# Mutations in a minibinder against an Anaeramoeba SPRY domain protein

The binder covers a surface of loops and short stretches of strand on the SPRY domain-containing SOCS box protein of Anaeramoeba flamelloides. This surface combines tyrosines and glycines with arginines, asparagines and acidic residues. Structures and binding outcomes here all come from computation, with no experimental measurement.

Target sequence, possibly one domain of the protein: MSEADSTETVSDTFTTQHKGSKIALSNNDQTAKLTGMYGENGWGTVRGTKEMSSGSIYRTNLKIDSLTYGSRIRVGVCDSSSGKGATASIGWYWDTNGASVSSPNNSYRNYGETCKTGDEITIIVDLIEYKISFWKNEKDLGVAFSNFSQSKKWNFLVCIDNQEGAQVTLL

Starting binder: MKIIEEAKKVYKAFLIAGFKKDPNSKELFNQFIELMKSDISLMTKSQLRDDAQEEVFKELKKKYGI

Predicted complex (target, then binder):
């Protein structure tokens, strides 16, 4: 059985149900923009609508439409049952400005490279082997997380730094 | 290390200046960027920015109720 038979490319949208108060959605809920400073815990957070379950490999693409002065963007996954905004305690993510990854129970680890306005990011969530990988502009950055978590449902996650105007679009 | 603590202090001032709409915020960010040209790991650079942001958010929440 090839992994291609269990791989699902997701054309996702963002959900209003787990969205930070300073995130504005547009473009049929595919685009998220930070519209104010100091949202929940200093971040603007938003999730994809697709719940990802065990037994498949999921992938989605997003574009960094703009990185405003001093802003940062985090991309990854969160537990579908979480009602809180994205923080180090609730998500597995890549900090695209800091070239690092973080998880709920751990500090930062060096990973990948920094991003800029116009970059396209692919998030690959393997719920067969429980690995998360990222690509930047079709460059495979390697496995960011292995052996992450068991038997939960997951959503794509985006967190935007507390500087207004940073914007991303799910493709 | 002294440069990490100085960079964190400058970044916190940048964040506070941004909250207050102080026009000096851009100059403070430029100072931060100069300090970030030092030979410290990218992980350390990310960590000090996150720590600073968390500390400033707690301070502003306490002082202004945001």
């Amino acid at each position: 059985m090839s992994e291609a038979d269990s791989t699902e490319t997701v054309s996702d949208t963002f959900t209003t149900q787990h969205k930070g108060s300073k995130i504005a959605l547009s473009n049929n809920d595919q685009t998220a923009k930070l519209t104010g400073m100091y949202g929940e815990n200093g971040w603007g957070t938003v999730r994809g609508t697709k719940e990802m379950s065990s037994g498949s490999i999921y992938r989605t693409n997003l574009k960094i439409d703009s990185l405003t002065y001093g802003s940062r963007i985090r991309v990854g996954v969160c537990d579908s049952s979480s009602g809180k905004g994205a923080t180090a305690s609730i998500g597995w993510y890549w900090d695209t400005n800091g070239a690092s990854v973080s998880s709920p129970n751990n500090s930062y680890r060096n990973y990948g490279e920094t991003c800029k306005t116009g970059d396209e990011i692919t998030i690959i969530v393997d719920l067969i082997e429980y690995k998360i990988s990222f690509w930047k502009n079709e460059k495979d950055l390697g496995v960011a997380f292995s052996n992450f978590s068991q038997s939960k449902k997951w959503n794509f996650l985006v967190c935007i730094d507390n500087q207004e105007g940073a914007q991303v679009t799910l493709l | 290390m002294k440069i990490i603590e100085e960079a964190k202090k400058v970044y916190k001032a940048f964040l506070i200046a941004g909250f207050k709409k102080d026009p000096n915020s851009k100059e403070l960010f430029n100072q931060f960027i100069e300090l970030m040209k030092s030979d410290i790991s990218l992980m350390t650079k990310s960590q000090l920015r996150d720590d600073a942001q968390e500390e400033v958010f707690k301070e502003l929440k306490k002082k202004y109720g945001i």

The binder has 66 residues and three helices. Helices 1 and 2 meet the target loops around Y38, Y69 and Q163, while helix 3 runs from target Y108 past R72 to Y38. Each step mutates the parent, meaning the best design so far.

## Step 1: F19L and R49D

Binder F19, in helix 1, packs on target Y38. R49, in helix 3, hydrogen-bonds to the target's G70 backbone and lies against the like-charged R72. In this binder, F19L with R49D is predicted to reduce binding sharply. No reliable pose emerges, so neither mutation can be blamed alone, and the parent stays.

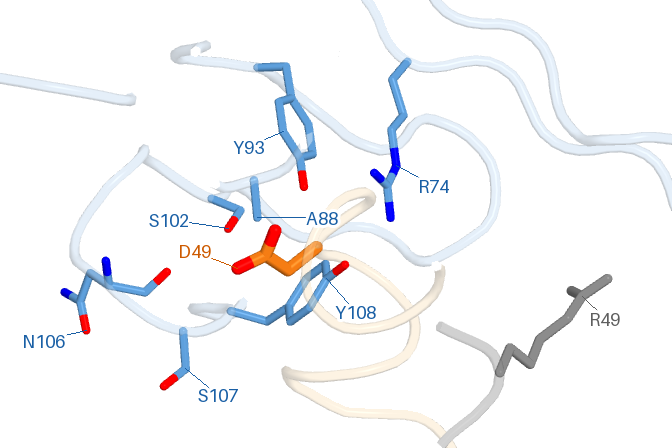
R49D overlaid on the parent's pose near target R74, Y93 and Y108, with the old side chain gray, the new one orange and target residues blue. Throughout, dashed lines are the polar contacts of just the one model drawn; the text counts only contacts that most of the models share.

## Step 2: F29R

Binder F29, in helix 2, rests on target Y69 and G70. Against the parent, F29R is predicted to be weaker and is dropped. The variant cannot be placed with confidence. A flexible, charged side chain probably covers this tyrosine and glycine patch less well than a flat ring.

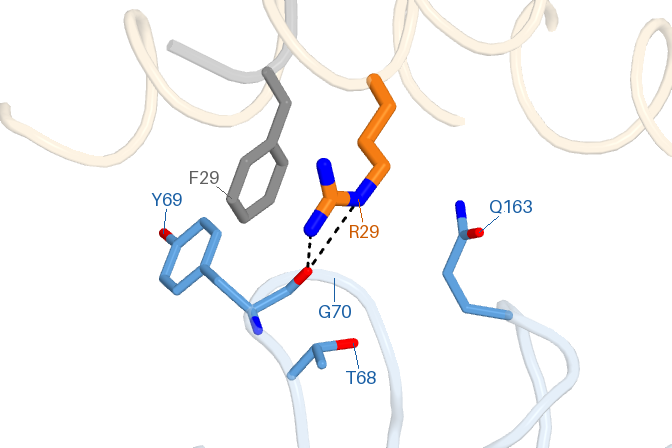
F29R with target T68, Y69, G70 and Q163.

## Step 3: S46T and F57Y

In helix 3, S46 touches target Y108, and F57 packs on target Y38 and N41. Together, S46T and F57Y are a probable improvement, and both carry forward. T46 extends its packing to target D95 and A99. Y57 adds target G42 and a hydrogen bond to the N41 backbone, while binder F14 gains target G70. The added methyl, the added hydroxyl or both may be responsible.

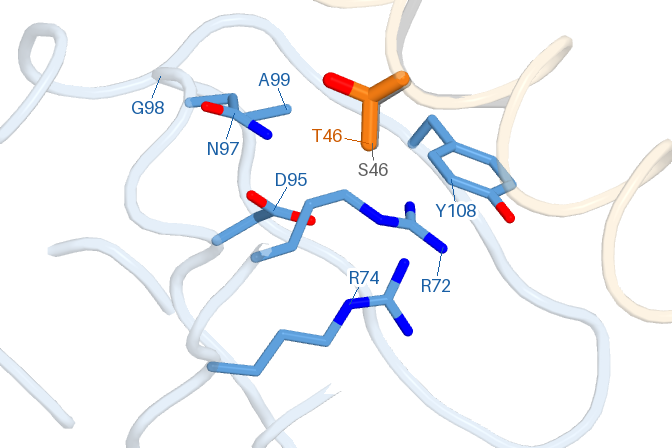
S46T with target D95, N97, A99 and Y108.

## Step 4: Y57E and I66A

Binder Y57 lies along target Y38, N41 and G42, and the terminal loop residue I66 also touches Y38. Y57E with I66A likely disfavors complex formation strongly, and the pair is discarded. No dependable pose results. Stripping two bulky side chains from around target Y38 may explain the loss, though their shares are unknown.

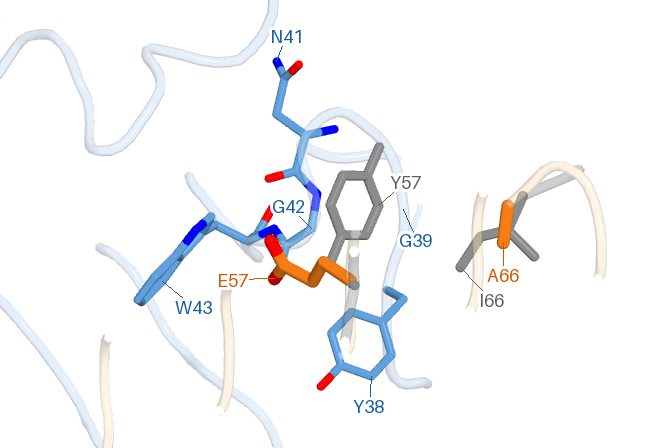
Y57E and I66A overlaid on the parent's pose near target Y38, N41 and G42.

## Step 5: L42N

Binder L42, in helix 3, only grazes target N97, G98, A99, N110 and T114. L42N is predicted to boost binding and joins the parent. N42 packs on target G98 and makes a backbone hydrogen bond to N110, which binder M43 now also packs against. A small amide may settle into this polar edge more readily than leucine.

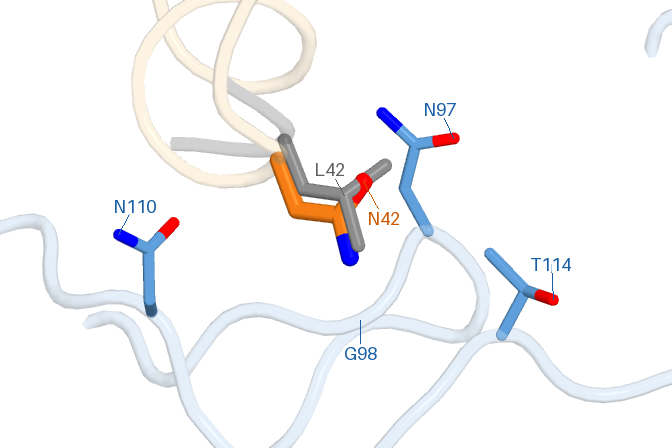
L42N with target N97, G98, N110 and T114.

## Step 6: M43N

Binder M43, in helix 3, packs along target Y108, R109 and N110, with a backbone hydrogen bond to N110. Compared with the parent, M43N is computed to be weaker and is set aside. N43 keeps these contacts and adds a hydrogen bond to the Y108 backbone. That bond apparently cannot replace methionine's nonpolar surface.

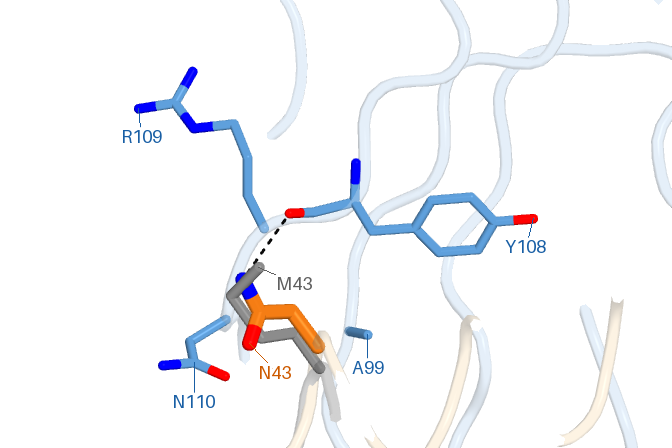
M43N with target A99, Y108, R109 and N110.

## Step 7: F14I and Y57S

Binder F14, in helix 1, packs on target G70 and Q163. In this parent's model, Y57 touches target N41 and hydrogen-bonds to the G39 backbone. F14I with Y57S is a probable large impairment, so the parent stays. Neither new residue holds a steady contact. Binder K26 and F29 leave target Y69, and I66 leaves Y38, while I33 reaches Y69 and Q53 reaches W43. Losing both rings seems to let the binder shift.

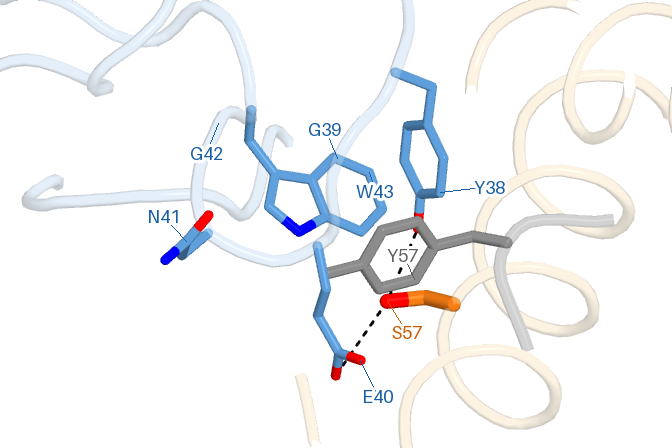
Y57S with target Y38, G39, N41 and G42.

## Step 8: M43K

Binder M43 again starts against the target's Y108 to N110 strand. M43K likely disfavors complex formation and is not kept. K43 makes the same contacts, so these do not explain the result. Since both asparagine and lysine fare worse, the site may prefer a nonpolar side chain.

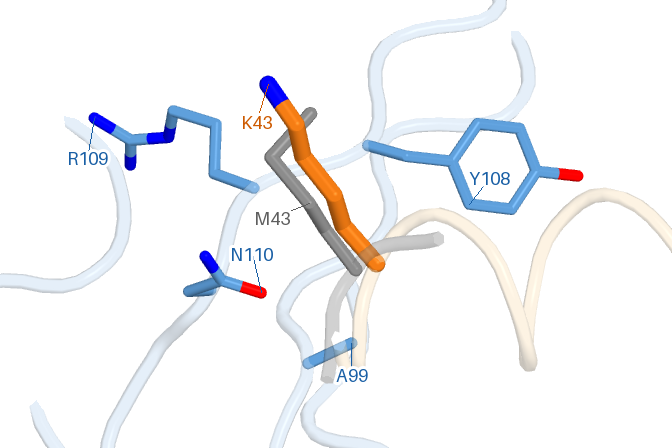
M43K with target A99, Y108, R109 and N110.

## Step 9: N30S

Binder N30, in helix 2, hydrogen-bonds to target Y69. N30S is predicted to leave binding about the same, and the parent retains asparagine. S30 only brushes Y69, while the binder's L15 backbone gains a hydrogen bond to target Y38. The original bond may contribute little, or the new one may compensate.

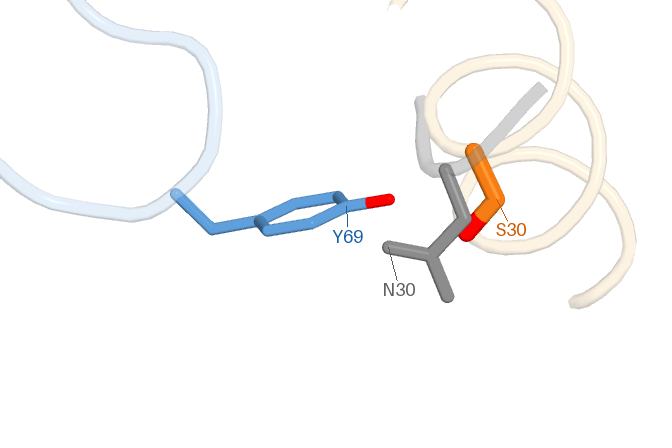
N30S with target Y69.

## Step 10: F14I

Binder F14, which covers target G70 and Q163, now changes alone. Relative to the parent, F14I is predicted to be weaker and is dropped. I14 has no stable target contact, probably because it lacks the ring's reach. The loss is smaller than in step 7, suggesting that Y57S also contributed there.

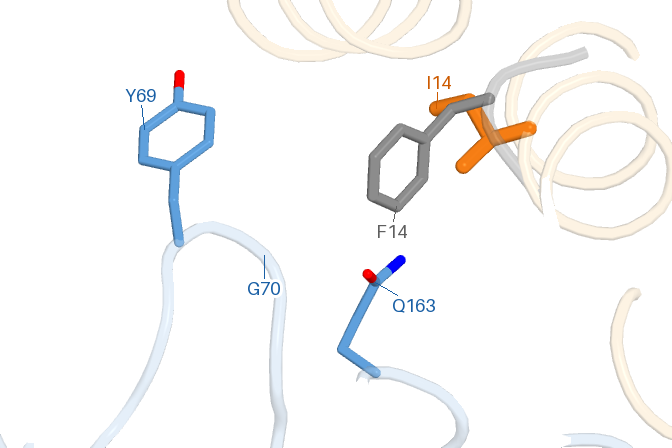
F14I with target Y69, G70 and Q163.

## Step 11: R49Q

Binder R49 hydrogen-bonds to the target's G70 backbone but brings its positive charge close to R72. R49Q is a probable improvement on this target and carries forward. Q49 still packs on R72 and now hydrogen-bonds to target N97. Binder L15 and V56 also gain contacts with target Y38. The neutral amide plausibly relieves repulsion while preserving packing.

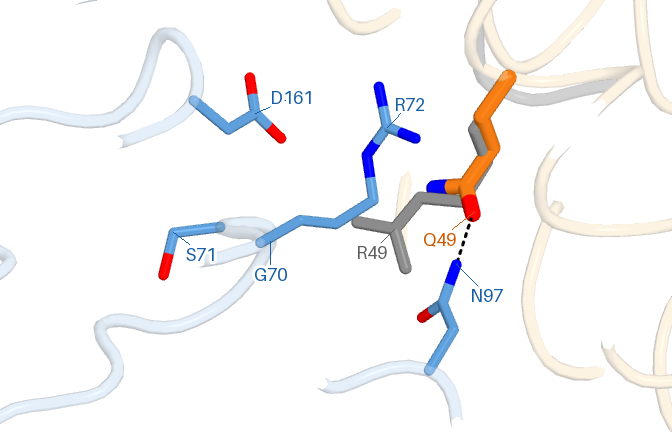
R49Q with target G70, R72, N97 and D161.

## Step 12: F14L and F19A

In helix 1, F14 packs on target G70 and Q163, and F19 on target Y38. F14L with F19A likely disfavors complex formation strongly, and neither is kept. A19 still touches Y38, but L14 finds no lasting contact. Binder K26 and N30 lose target Y69, and Y57 loses its bond to the N41 backbone. The result fits a need for a ring at position 14 but does not isolate F19A.

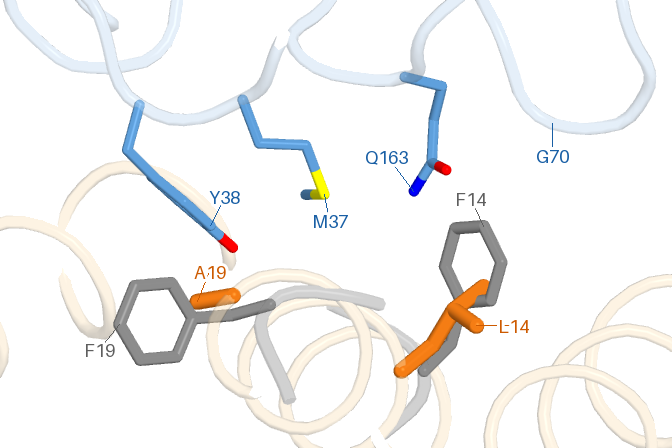
F14L and F19A with target M37, Y38, G70 and Q163.

## Step 13: Q49E

Binder Q49 lies against target R72 and hydrogen-bonds to N97. In this binder, Q49E is predicted to reduce binding, so glutamine stays. E49 keeps both contacts and adds a salt bridge to R72, though binder L15 loses its bond to target Y38. The cost of partly burying a charge may outweigh the bridge, consistent with glutamine also outperforming arginine.

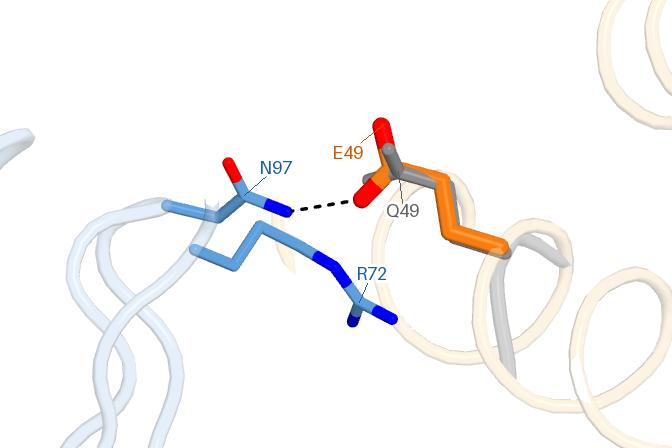
Q49E with target R72 and N97.

## Step 14: T46D

Binder T46 packs on target D95, A99 and Y108 and hydrogen-bonds to N97. Against the parent, T46D is computed to be far weaker and is discarded. D46 hydrogen-bonds to target S100 but sits beside the like-charged D95. Binder L15 and F19 lose target Y38, and N42 loses its bond to the N97 backbone, as helix 1 gains contacts with target M37 and N162. Repulsion from D95 probably displaces the binder.

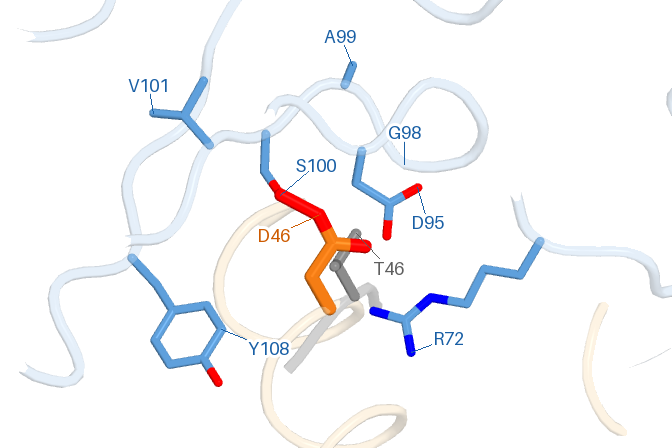
T46D with target D95, A99, S100 and Y108.

## Step 15: F29I and Q49S

Binder F29 covers target Y69 and G70, while Q49 contacts target R72 and N97. F29I with Q49S is a probable large impairment, and the parent stays. The model yields no trustworthy pose. Both side chains shrink, and lost packing at either site could be the cause.

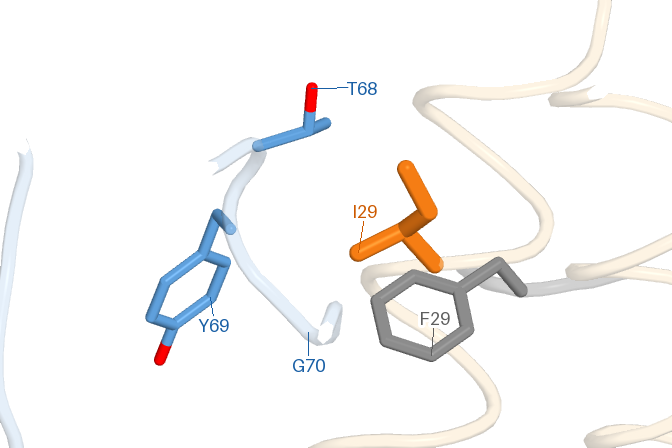
F29I with target T68, Y69 and G70.

## Step 16: F29Y and N30D

In helix 2, F29 packs on target Y69 and G70, and N30 hydrogen-bonds to Y69. F29Y with N30D likely leaves complex formation about unchanged, and the pair is not adopted. Both new residues preserve these contacts. Binder K45 gains target N97, while F14 loses G70 and Y57 its bond to N41. Retaining a ring at position 29 may be why the pair is tolerated.

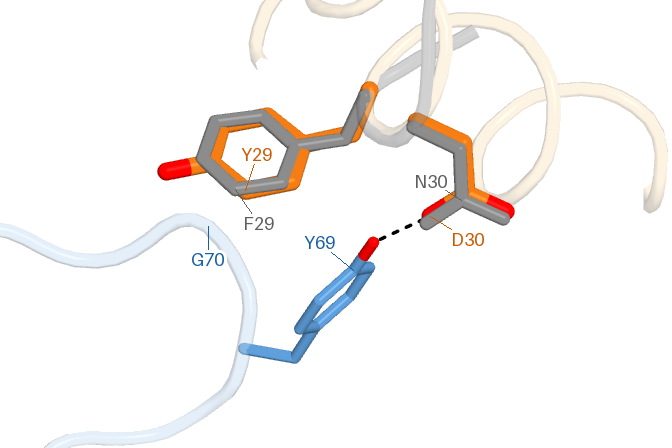
F29Y and N30D with target Y69 and G70.

## Step 17: D50S

Binder D50, in helix 3, forms salt bridges with target R72 and R74, and both packs on and hydrogen-bonds to Y108. D50S is predicted to reduce binding and is dropped. S50 hydrogen-bonds to R72 and touches Y108, but the bridges vanish. Binder L15, T46 and Q49 also lose contacts, while helix 1 gains target M37 and N162. The paired arginines appear to need a negative partner here.

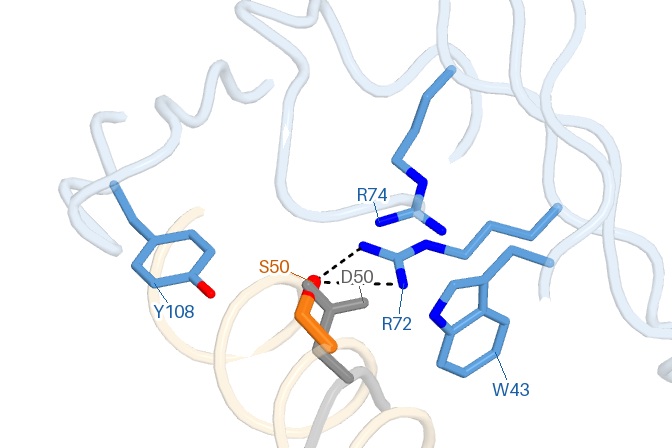
D50S with target W43, R72, R74 and Y108.

## Step 18: Y11F

Binder Y11, in helix 1, makes only glancing contact with target G70, R72 and D161. Compared with the parent, Y11F is predicted to be weaker and is not kept. F11 grazes target N162, while binder L15 gains N162 and K45 gains N97. These contacts do not account for the loss.

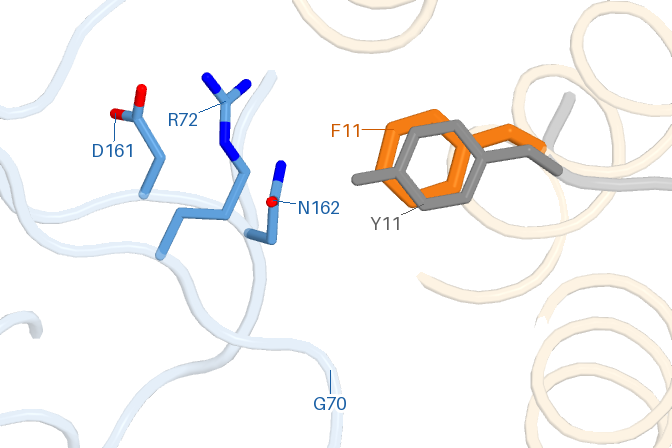
Y11F with target G70, R72, D161 and N162.

## The final design

The best design is the step 11 variant, carrying L42N, S46T, R49Q and F57Y, all in helix 3. Its interface is modelled with confidence, and it is predicted to bind far better than the starting binder.

Final binder: MKIIEEAKKVYKAFLIAGFKKDPNSKELFNQFIELMKSDISNMTKTQLQDDAQEEVYKELKKKYGI

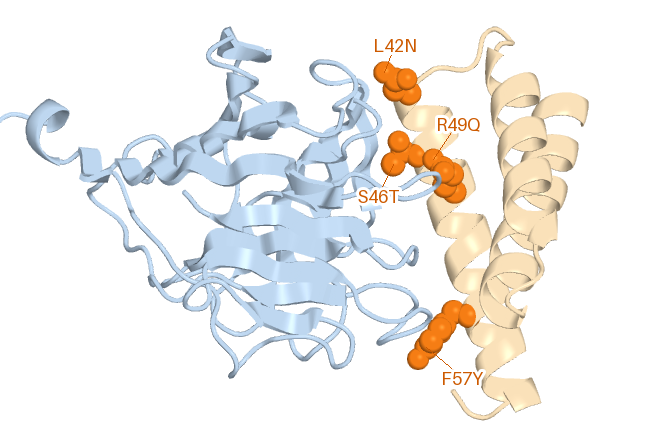
The final complex, with the target pale blue, the binder pale orange and side chains that differ from the start as orange spheres.

## What the predictions favor

On the target's loops, the predictions favor aromatic side chains: binder F14 over target G70 and Q163, a ring at position 29 over Y69 and G70, and Y57 along Y38, N41 and G42. Binder F19, V56, L60 and I66 also surround target Y38, though none is tested alone. Position 30 tolerates change, whereas position 11 does better with tyrosine than phenylalanine.

Along helix 3, they favor a small amide at binder position 42, nonpolar methionine at 43, a small uncharged residue such as threonine at 46, neutral glutamine at 49 and aspartate at 50, facing target R72 and R74.

The changes to avoid are replacing the interface rings with aliphatic, small or charged residues, placing an acid beside target D95, making binder position 43 polar, removing the charge at 50, and putting either charge at 49. An added hydrogen bond or salt bridge does not by itself ensure stronger predicted binding.